User: How does a small protein grip a surface that mixes oily side chains, charged arginines and exposed backbone? The target is a thioesterase family protein from Lachnospiraceae, and the binder is an 80-residue minibinder.

Target: MDYKIFEQLDGPLYGRRDMEDGQNYMERIMRAAFLGGAKEGEERIYEKMQGTFAGCDFRGKALEMEFYVQEWELNPMLSMHGGLLTTAVDMTCGILVRFYKQSVSAATVHLSMDFLKPLRCGEAFTVRARINKQGRRIIFLTAEVVLADSGQTAATASGTFV

Starting binder: MAEPLKLFTEEELEKIFKILQEVIDNYLGKQKTAEEFVDKAEMALNFNGFDFRDPKKRAGYDFIYAYMASVYEEYKKEQQ

The two are predicted to dock like this:
């Protein structure tokens, strides 16, 4: 590495990462995880569902993602398909697990959902996931789906990941 | 090999640079700042077991930060 190249860099590019508190660190990593970059025509479920970072709690081992119910996600009764809502929960849990496990490998073993309220096209909802216990091989989570307009819980979940 | 990178094993370095190359290939030019680009690299390394907050590897991670920042800045110069 040519040392002189750093003298030409715009702004302070050197952070003391080892001194950064865990909350700021987690926020930077999570925001980076949701920065776009999918190639045109190669969108997968992560990109298609358009989830965005909504918040996190490093000490509490929690992640919040925000979603909007999209037209393609509707069932014939014009509410969000339960399987796709489950997918939003699975994605939120998986990202949270990958962060604390420090691995791209986060496999769902079990994911249970209780659907309490329907979600309509255009409604905003937040998935709030929390690690309840991180064992050596197995990670246990709970999650809830909260409607932005009412603050009411639309679904609850429990999960087991490896 | 640069001295700070000797804090990593040869196997770790191979994995690190493969990850960094993937970040360059997929995200270079899609961020508005060098910091956003480096944060993308840090996220990718974190998800592969490389934690920039590890004080035992501090000099190595500082070198990687500076390297990826310089990649971004050279890219920006070529766009002017």
């Amino acid at each position: 590495m040519d040392y002189k190249i750093f003298e030409q860099l715009d702004g302070p590019l050197y952070g003391r990462r080892d001194m950064e508190d865990g909350q700021n660190y987690m926020e930077r990593i999570m925001r980076a995880a949701f920065l776009g970059g999918a190639k045109e025509g190669e969108e997968r479920i992560y990109e298609k569902m358009q989830g965005t970072f909504a918040g996190c709690d490093f000490r509490g081992k929690a992640l919040e993602m925000e979603f909007y119910v999209q037209e393609w996600e509707l069932n014939p009764m014009l509410s969000m398909h339960g399987g796709l809502l489950t997918t939003a929960v699975d994605m939120t849990c998986g990202i949270l697990v990958r962060f604390y496990k420090q691995s791209v490998s986060a496999a769902t073993v079990h994911l249970s959902m209780d659907f309490l309220k329907p979600l309509r096209c255009g409604e905003a909802f937040t998935v709030r996931a929390r690690i309840n216990k991180q064992g050596r091989r197995i990670i246990f989570l709970t999650a809830e789906v909260v409607l932005a307009d009412s603050g009411q819980t639309a679904a609850t979940a429990s999960g087991t990941f490896v | 090999m640069a001295e700070p990178l000797k804090l990593f094993t040869e196997e770790e370095l191979e994995k690190i640079f493969k990850i960094l190359q993937e970040v360059i290939d997929n995200y270079l030019g899609k961020q508005k700042t060098a910091e956003e680009f480096v944060d993308k690299a840090e996220m990718a390394l974190n998800f592969n077991g490389f934690d920039f907050r590890d004080p035992k590897k501090r000099a190595g991670y500082d070198f990687i930060y500076a390297y990826m920042a310089s990649v971004y800045e050279e890219y920006k110069k070529e766009q002017q």

Reply: It has to cover nonpolar surface while finding partners for the polar groups it buries. Every structure and outcome here is a computed best guess, not a measurement.

User: The first step swaps A34S, F47M and R58H in the binder. A34 has no steady contact, F47 rests against target I29, R98 and F99, and R58 pairs with target D18. Is the prediction beneficial, detrimental or neutral?

Reply: Detrimental. The variant cannot be placed reliably on the target. Losing the aromatic ring or the salt bridge could explain it, but neither is isolated.

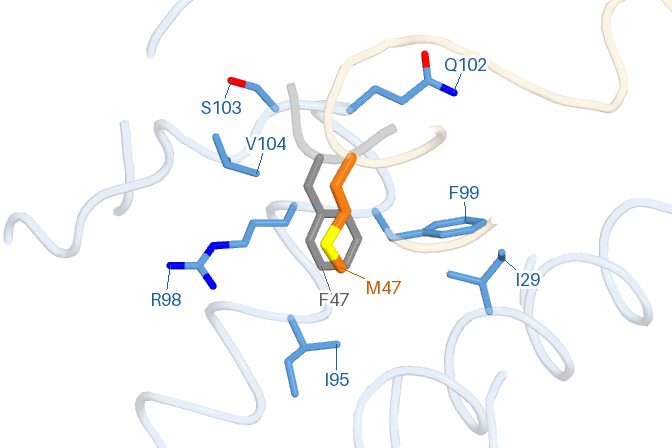
F47M near target I29, R98 and F99, with the old side chain gray, the new one orange and target residues blue. Dashes in these pictures mark polar contacts in a single prediction; the text follows the consensus of the predictions, so the two can differ.

User: Back at the start, binder D39 and E42 form salt bridges with target R17 and R28, while R53 hydrogen-bonds to the target's E20 backbone. How is predicted binding affected by D39F, E42L and R53Q?

Reply: Very negatively, and no dependable pose emerges. Removing both acids probably leaves the target's arginines without charge partners.

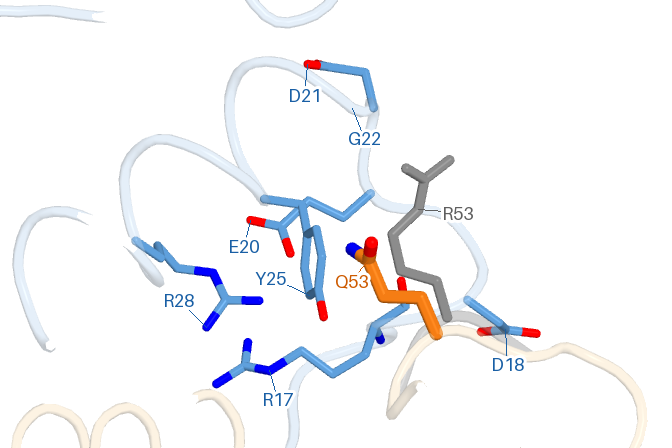
R53Q laid onto the earlier pose, near target E20, G22 and Y25.

User: Binder D25 and F63 lack steady contacts, and Y65 lies against target Y14 and R17. Would D25H, F63L and Y65L hold the target more firmly?

Reply: Yes, more firmly in the prediction, making this the current lead. H25 hydrogen-bonds to target K39, L63 meets target F6 and L9, and L65 keeps target R17. Leucine may fit that oily patch better, though the swaps share the credit.

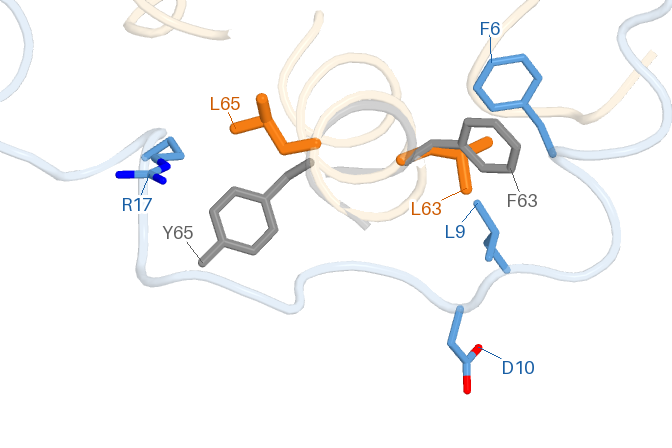
F63L and Y65L near target F6, L9 and R17, with the old binder laid onto the new pose.

User: Binder A2 touches target F6 and E7, Q31 grazes target L35 and G36, and R53 leans on target Y25. Do A2P, Q31A and R53M make the binder less effective?

Reply: No, about equally effective as modelled, so the lead stays. P2 touches target Y3 and F6, A31 has no steady partner, and M53 covers target M19, G22 and Y25. Salt bridges lost elsewhere may offset the added packing.

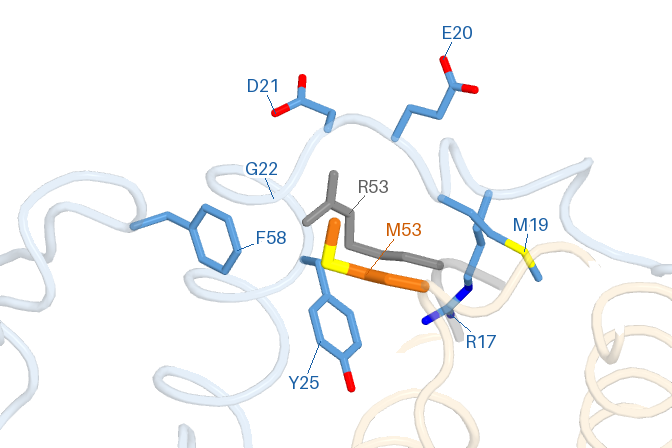
R53M near target M19, G22 and Y25.

User: Binder H25 hydrogen-bonds to target K39. Real talk, is H25Q bad news?

Reply: No, the predicted news is neutral. Q25 loses that contact, suggesting that the bond matters little and the lead's advantage owes more to its leucines.

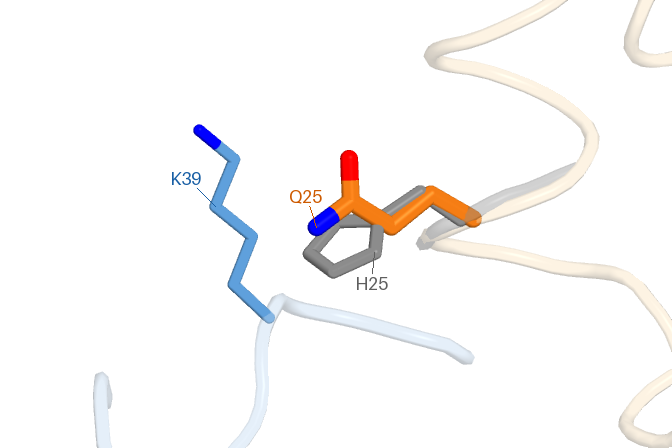
H25Q beside target K39.

User: Binder E36 touches target L35, D39 pairs with target R17 and R28, and N46 hydrogen-bonds to target Y25 and Q102. Which label fits E36M, D39E and N46Q: beneficial, detrimental or neutral?

Reply: Detrimental, by prediction. M36 keeps its contact and Q46 adds target I29 and F99, but E39 only rests against target R28. The longer acid may be poorly placed for salt bridges, though any of these swaps could be responsible.

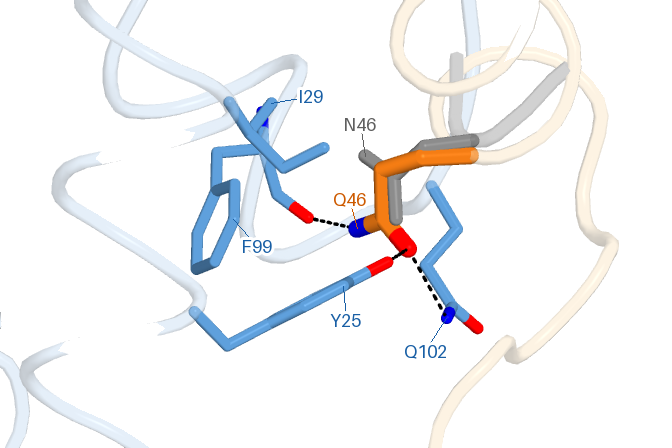
N46Q among target Y25, I29, F99 and Q102.

User: Binder A2 touches target F6 and E7, binder L13 meets target Y3, and D62 meets target P12. How do A2N, L13F and D62V affect binding?

Reply: They aren't really expected to. N2 and F13 lose their contacts while V62 reaches target L9, so losses and gains may cancel.

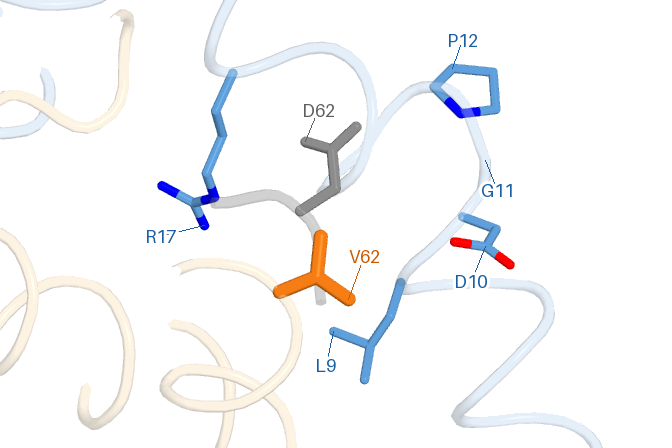
D62V near target L9 and P12.

User: Binder E35 and V38 both lie against target Y14. I'm curious whether E35R and V38W, with A2N again, give a firmer hold.

Reply: No, a weaker predicted hold. N2 loses target F6 and E7, W38 still meets target Y14, and R35 approaches target R28. Repulsion between those arginines is a plausible cost.

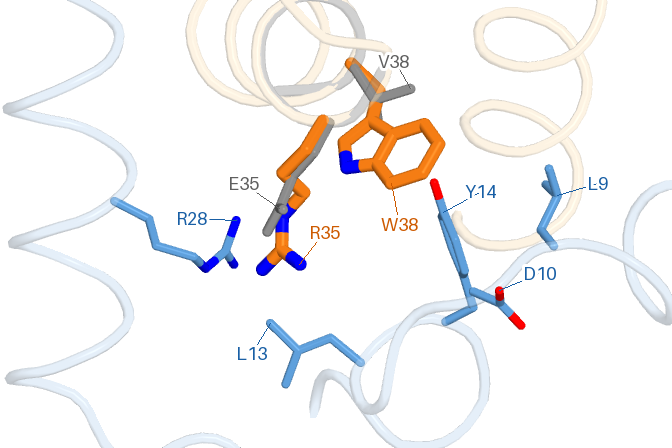
V38W and E35R near target Y14 and R28, with the old binder laid onto the new pose.

User: Binder E35 touches target Y14, E42 pairs with target R17 and R28, and N48 skims target Q102 and V104. Do E35D, E42R and N48S render the binder less effective?

Reply: Yes, less effective as computed. D35 and S48 make only faint contact, while R42 sits against target Y25, R28 and I29. Replacing salt bridges with a like charge probably hurts.

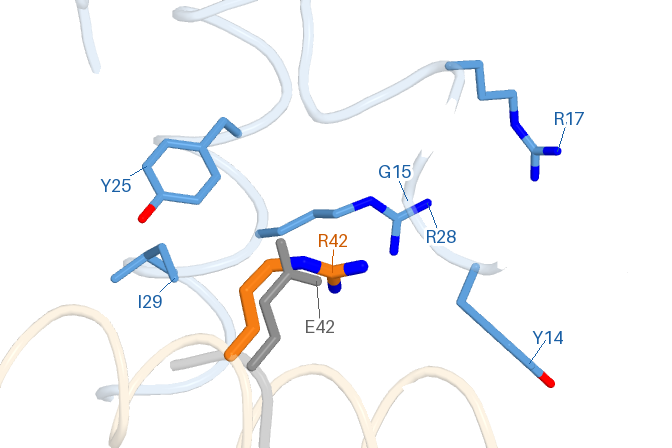
E42R near target R17, Y25, R28 and I29.

User: Binder H25 bonds to target K39, L63 touches target F6 and L9, and Y67 covers target I5, F6 and L9. Are H25D, L63Y and Y67F bad news?

Reply: Yes, predicted binding suffers. D25 has no steady partner, and Y63 and F67 keep target F6 but lose L9. Position 63 may prefer leucine to a bulky ring, although it never changes alone.

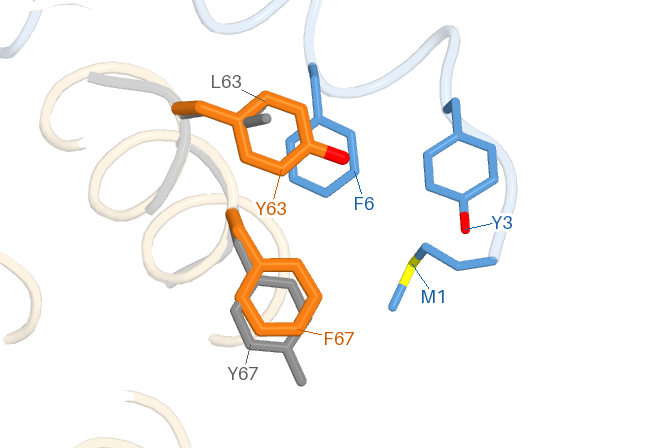
L63Y and Y67F near target M1, Y3 and F6, with the old binder laid onto the new pose.

User: Binder M1 touches target Y3, D51 grazes target Q102, and R53 rests on target Y25. Are M1F, D51T and R53W beneficial, detrimental or neutral?

Reply: Neutral in the prediction. F1 meets target L9, T51 hydrogen-bonds to target Q102, and W53 spans target Y25 and F58. Salt bridges disappear elsewhere, perhaps cancelling the gains.

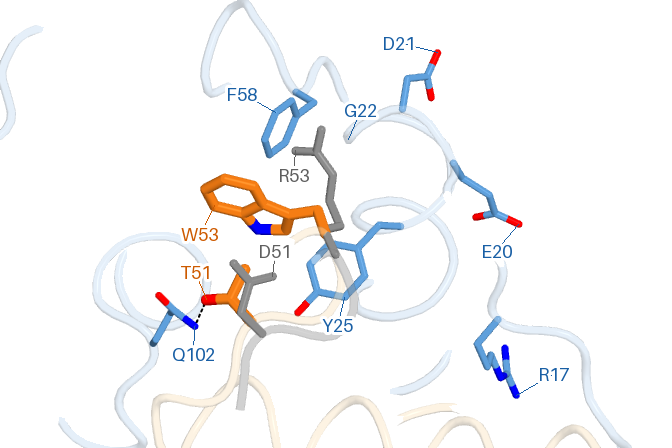
R53W and D51T near target Y25, F58 and Q102.

User: Binder E36 touches target L35, N46 bonds to target Y25 and Q102, and F47 sits among target I29, R98 and F99. How does binding respond to E36L, N46L and F47L?

Reply: Very negatively, as modelled, with no trustworthy pose. Leucine offers neither side-chain hydrogen bonds nor a flat ring, so oiliness alone seems insufficient here.

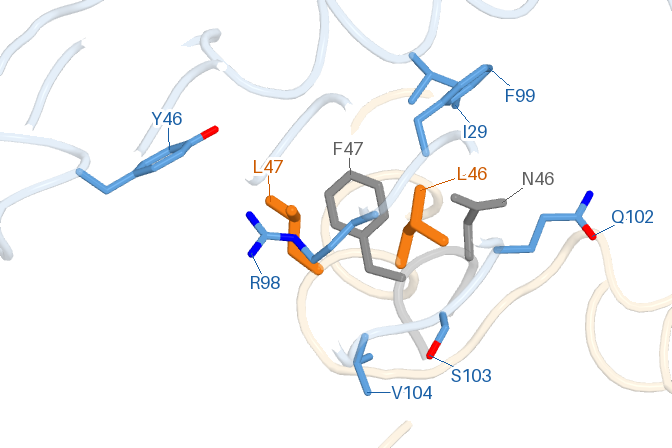
F47L and N46L near target I29, R98, F99 and Q102.

User: Does N46H alone, replacing that same partner of target Y25 and Q102, bind more firmly than the current lead?

Reply: Yes, far more firmly by prediction, and it becomes the lead. H46 keeps the bond to target Y25, adds one to the target's F99 backbone, and nestles among target Y25, I29, F99 and Q102. Its polar ring likely fills the space while still hydrogen-bonding. Q46 makes similar contacts in a losing variant, so either rigidity matters or the accompanying swaps mask a benefit.

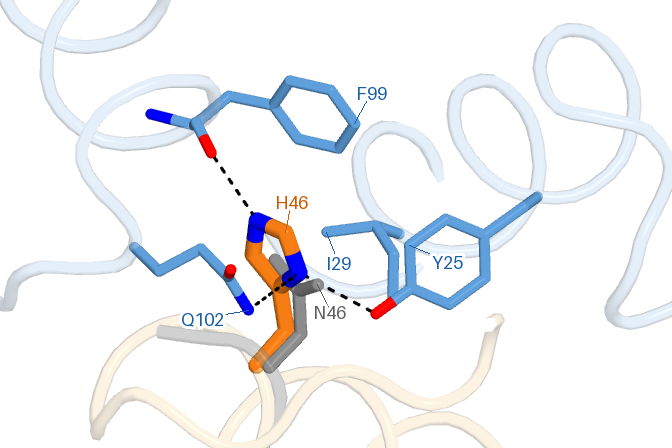
N46H among target Y25, I29, F99 and Q102.

User: Binder F47 now touches target I29, R98, F99 and S103. Does F47E make the binder less effective?

Reply: Yes, far less effective as computed. E47 keeps the backbone bonds to target S103 and V104 and gains a salt bridge with target R98. That apparently cannot repay the ring's lost packing.

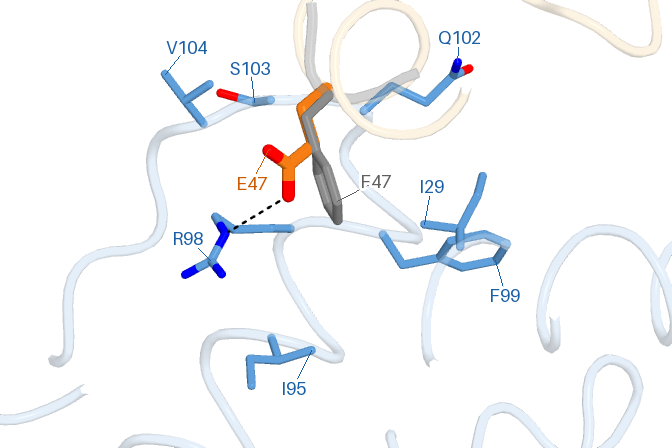
F47E near target I29, R98, F99 and S103.

User: Binder G49 bonds backbone to backbone with target Q102, D62 touches target P12, and I64 has no steady contact. Real talk, are G49S, D62R and I64T bad news?

Reply: Yes, modelled binding suffers. S49 adds a bond to target Q102, R62 merely brushes target Y14 and G15, and T64 remains unengaged. The contacts don't clearly explain the drop.

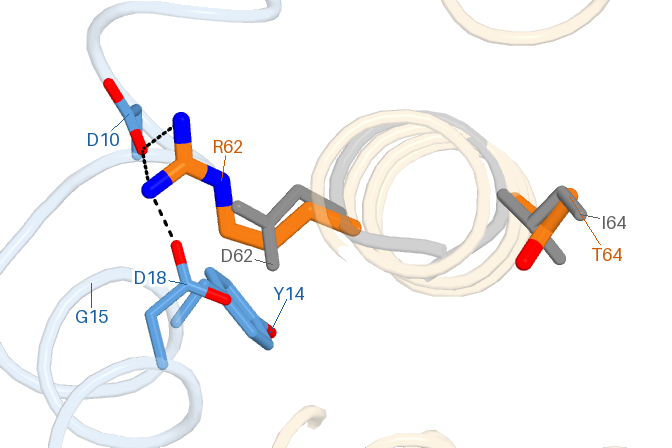
D62R and I64T near target Y14 and G15, with the old binder laid onto the new pose.

User: Binder D39 now pairs with target R17 and leans on target R28. Choose a label for D39W: beneficial, detrimental or neutral.

Reply: Neutral, as predicted. W39 keeps target R28 but loses the salt bridge. An acid seems dispensable here, perhaps because a broad ring against arginine compensates.

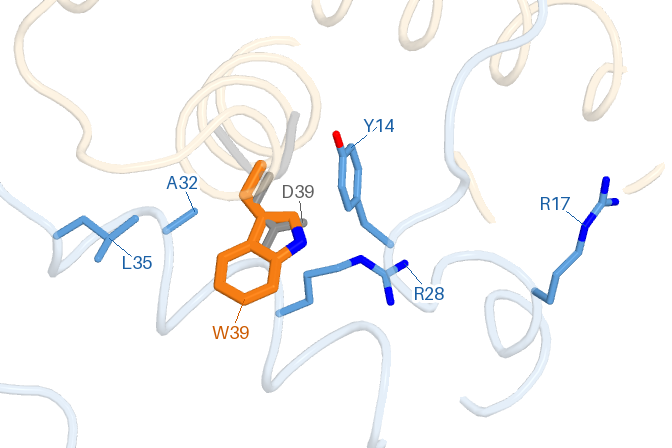
D39W near target R17, R28 and A32.

User: Binder A2 now only grazes target F6 and E7, Q31 has no steady partner, and A66 touches target L13. How is binding affected by A2P, Q31L and A66S?

Reply: Positively, in the prediction, and this step gives the current lead. P2 meets target Y3 and E7, L31 reaches target L35, and S66 keeps target L13. The new leucine pairing may help, especially as A2P also appears in a neutral step, but no swap is isolated.

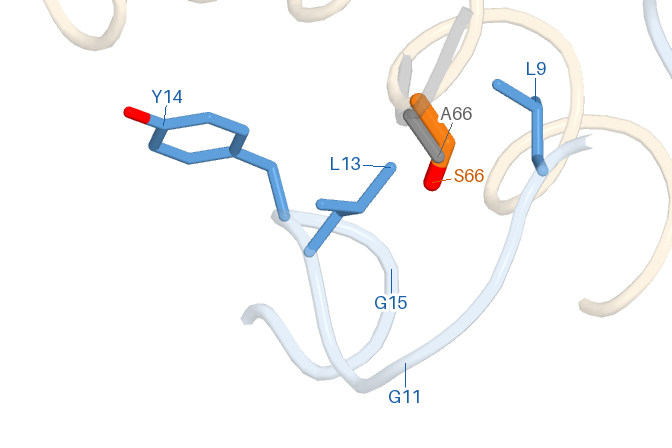
A66S near target L9, L13 and Y14.

User: Binder H46 sits among target Y25, I29, F99 and Q102. I'm curious whether H46N leaves the target more firmly bound in this lead.

Reply: No, far less firmly by prediction. N46 retains only the bond to target Y25, supporting the inference that histidine's packing and backbone bond matter.

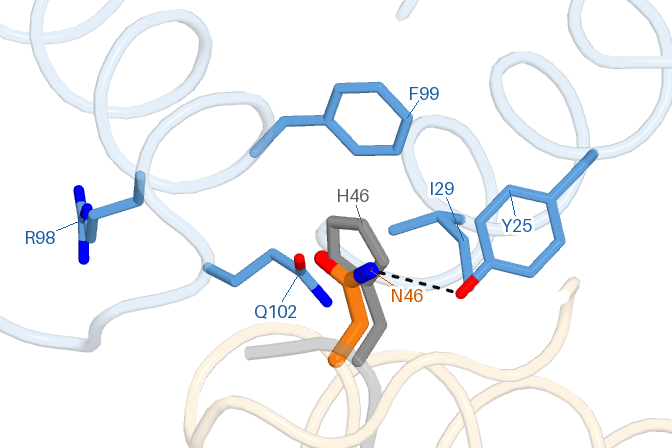
H46N near target Y25, I29, F99 and Q102.

User: Which variant ranks highest, and what does this target want?

Reply: The one carrying D25H, F63L, Y65L, N46H, A2P, Q31L and A66S, predicted to bind far better than the start.

Best design: MPEPLKLFTEEELEKIFKILQEVIHNYLGKLKTAEEFVDKAEMALHFNGFDFRDPKKRAGYDLILSYMASVYEEYKKEQQ

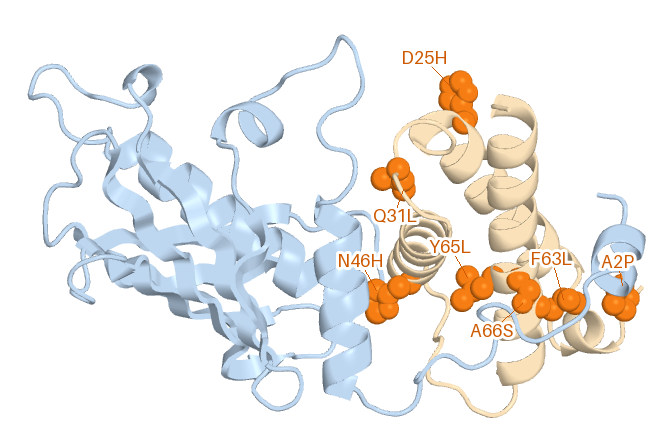
The whole complex, with the target pale blue, the binder pale orange and side chains that differ from the start as orange spheres.

The predictions most clearly favor two neighboring rings on the binder's third helix: a hydrogen-bonding histidine at 46, between target Y25 and F99, and phenylalanine at 47, against target I29, R98 and F99. Grouped swaps suggest, less certainly, an acid at 42 facing target R17 and R28, leucine at 63 against target F6 and L9, and leucine at 31 beside target L35. Binder positions 25, 39 and 53 tolerate some variety. The predictions disfavor an acid at 47, asparagine at 46, leucines replacing both of those residues, and positive charge near target R28.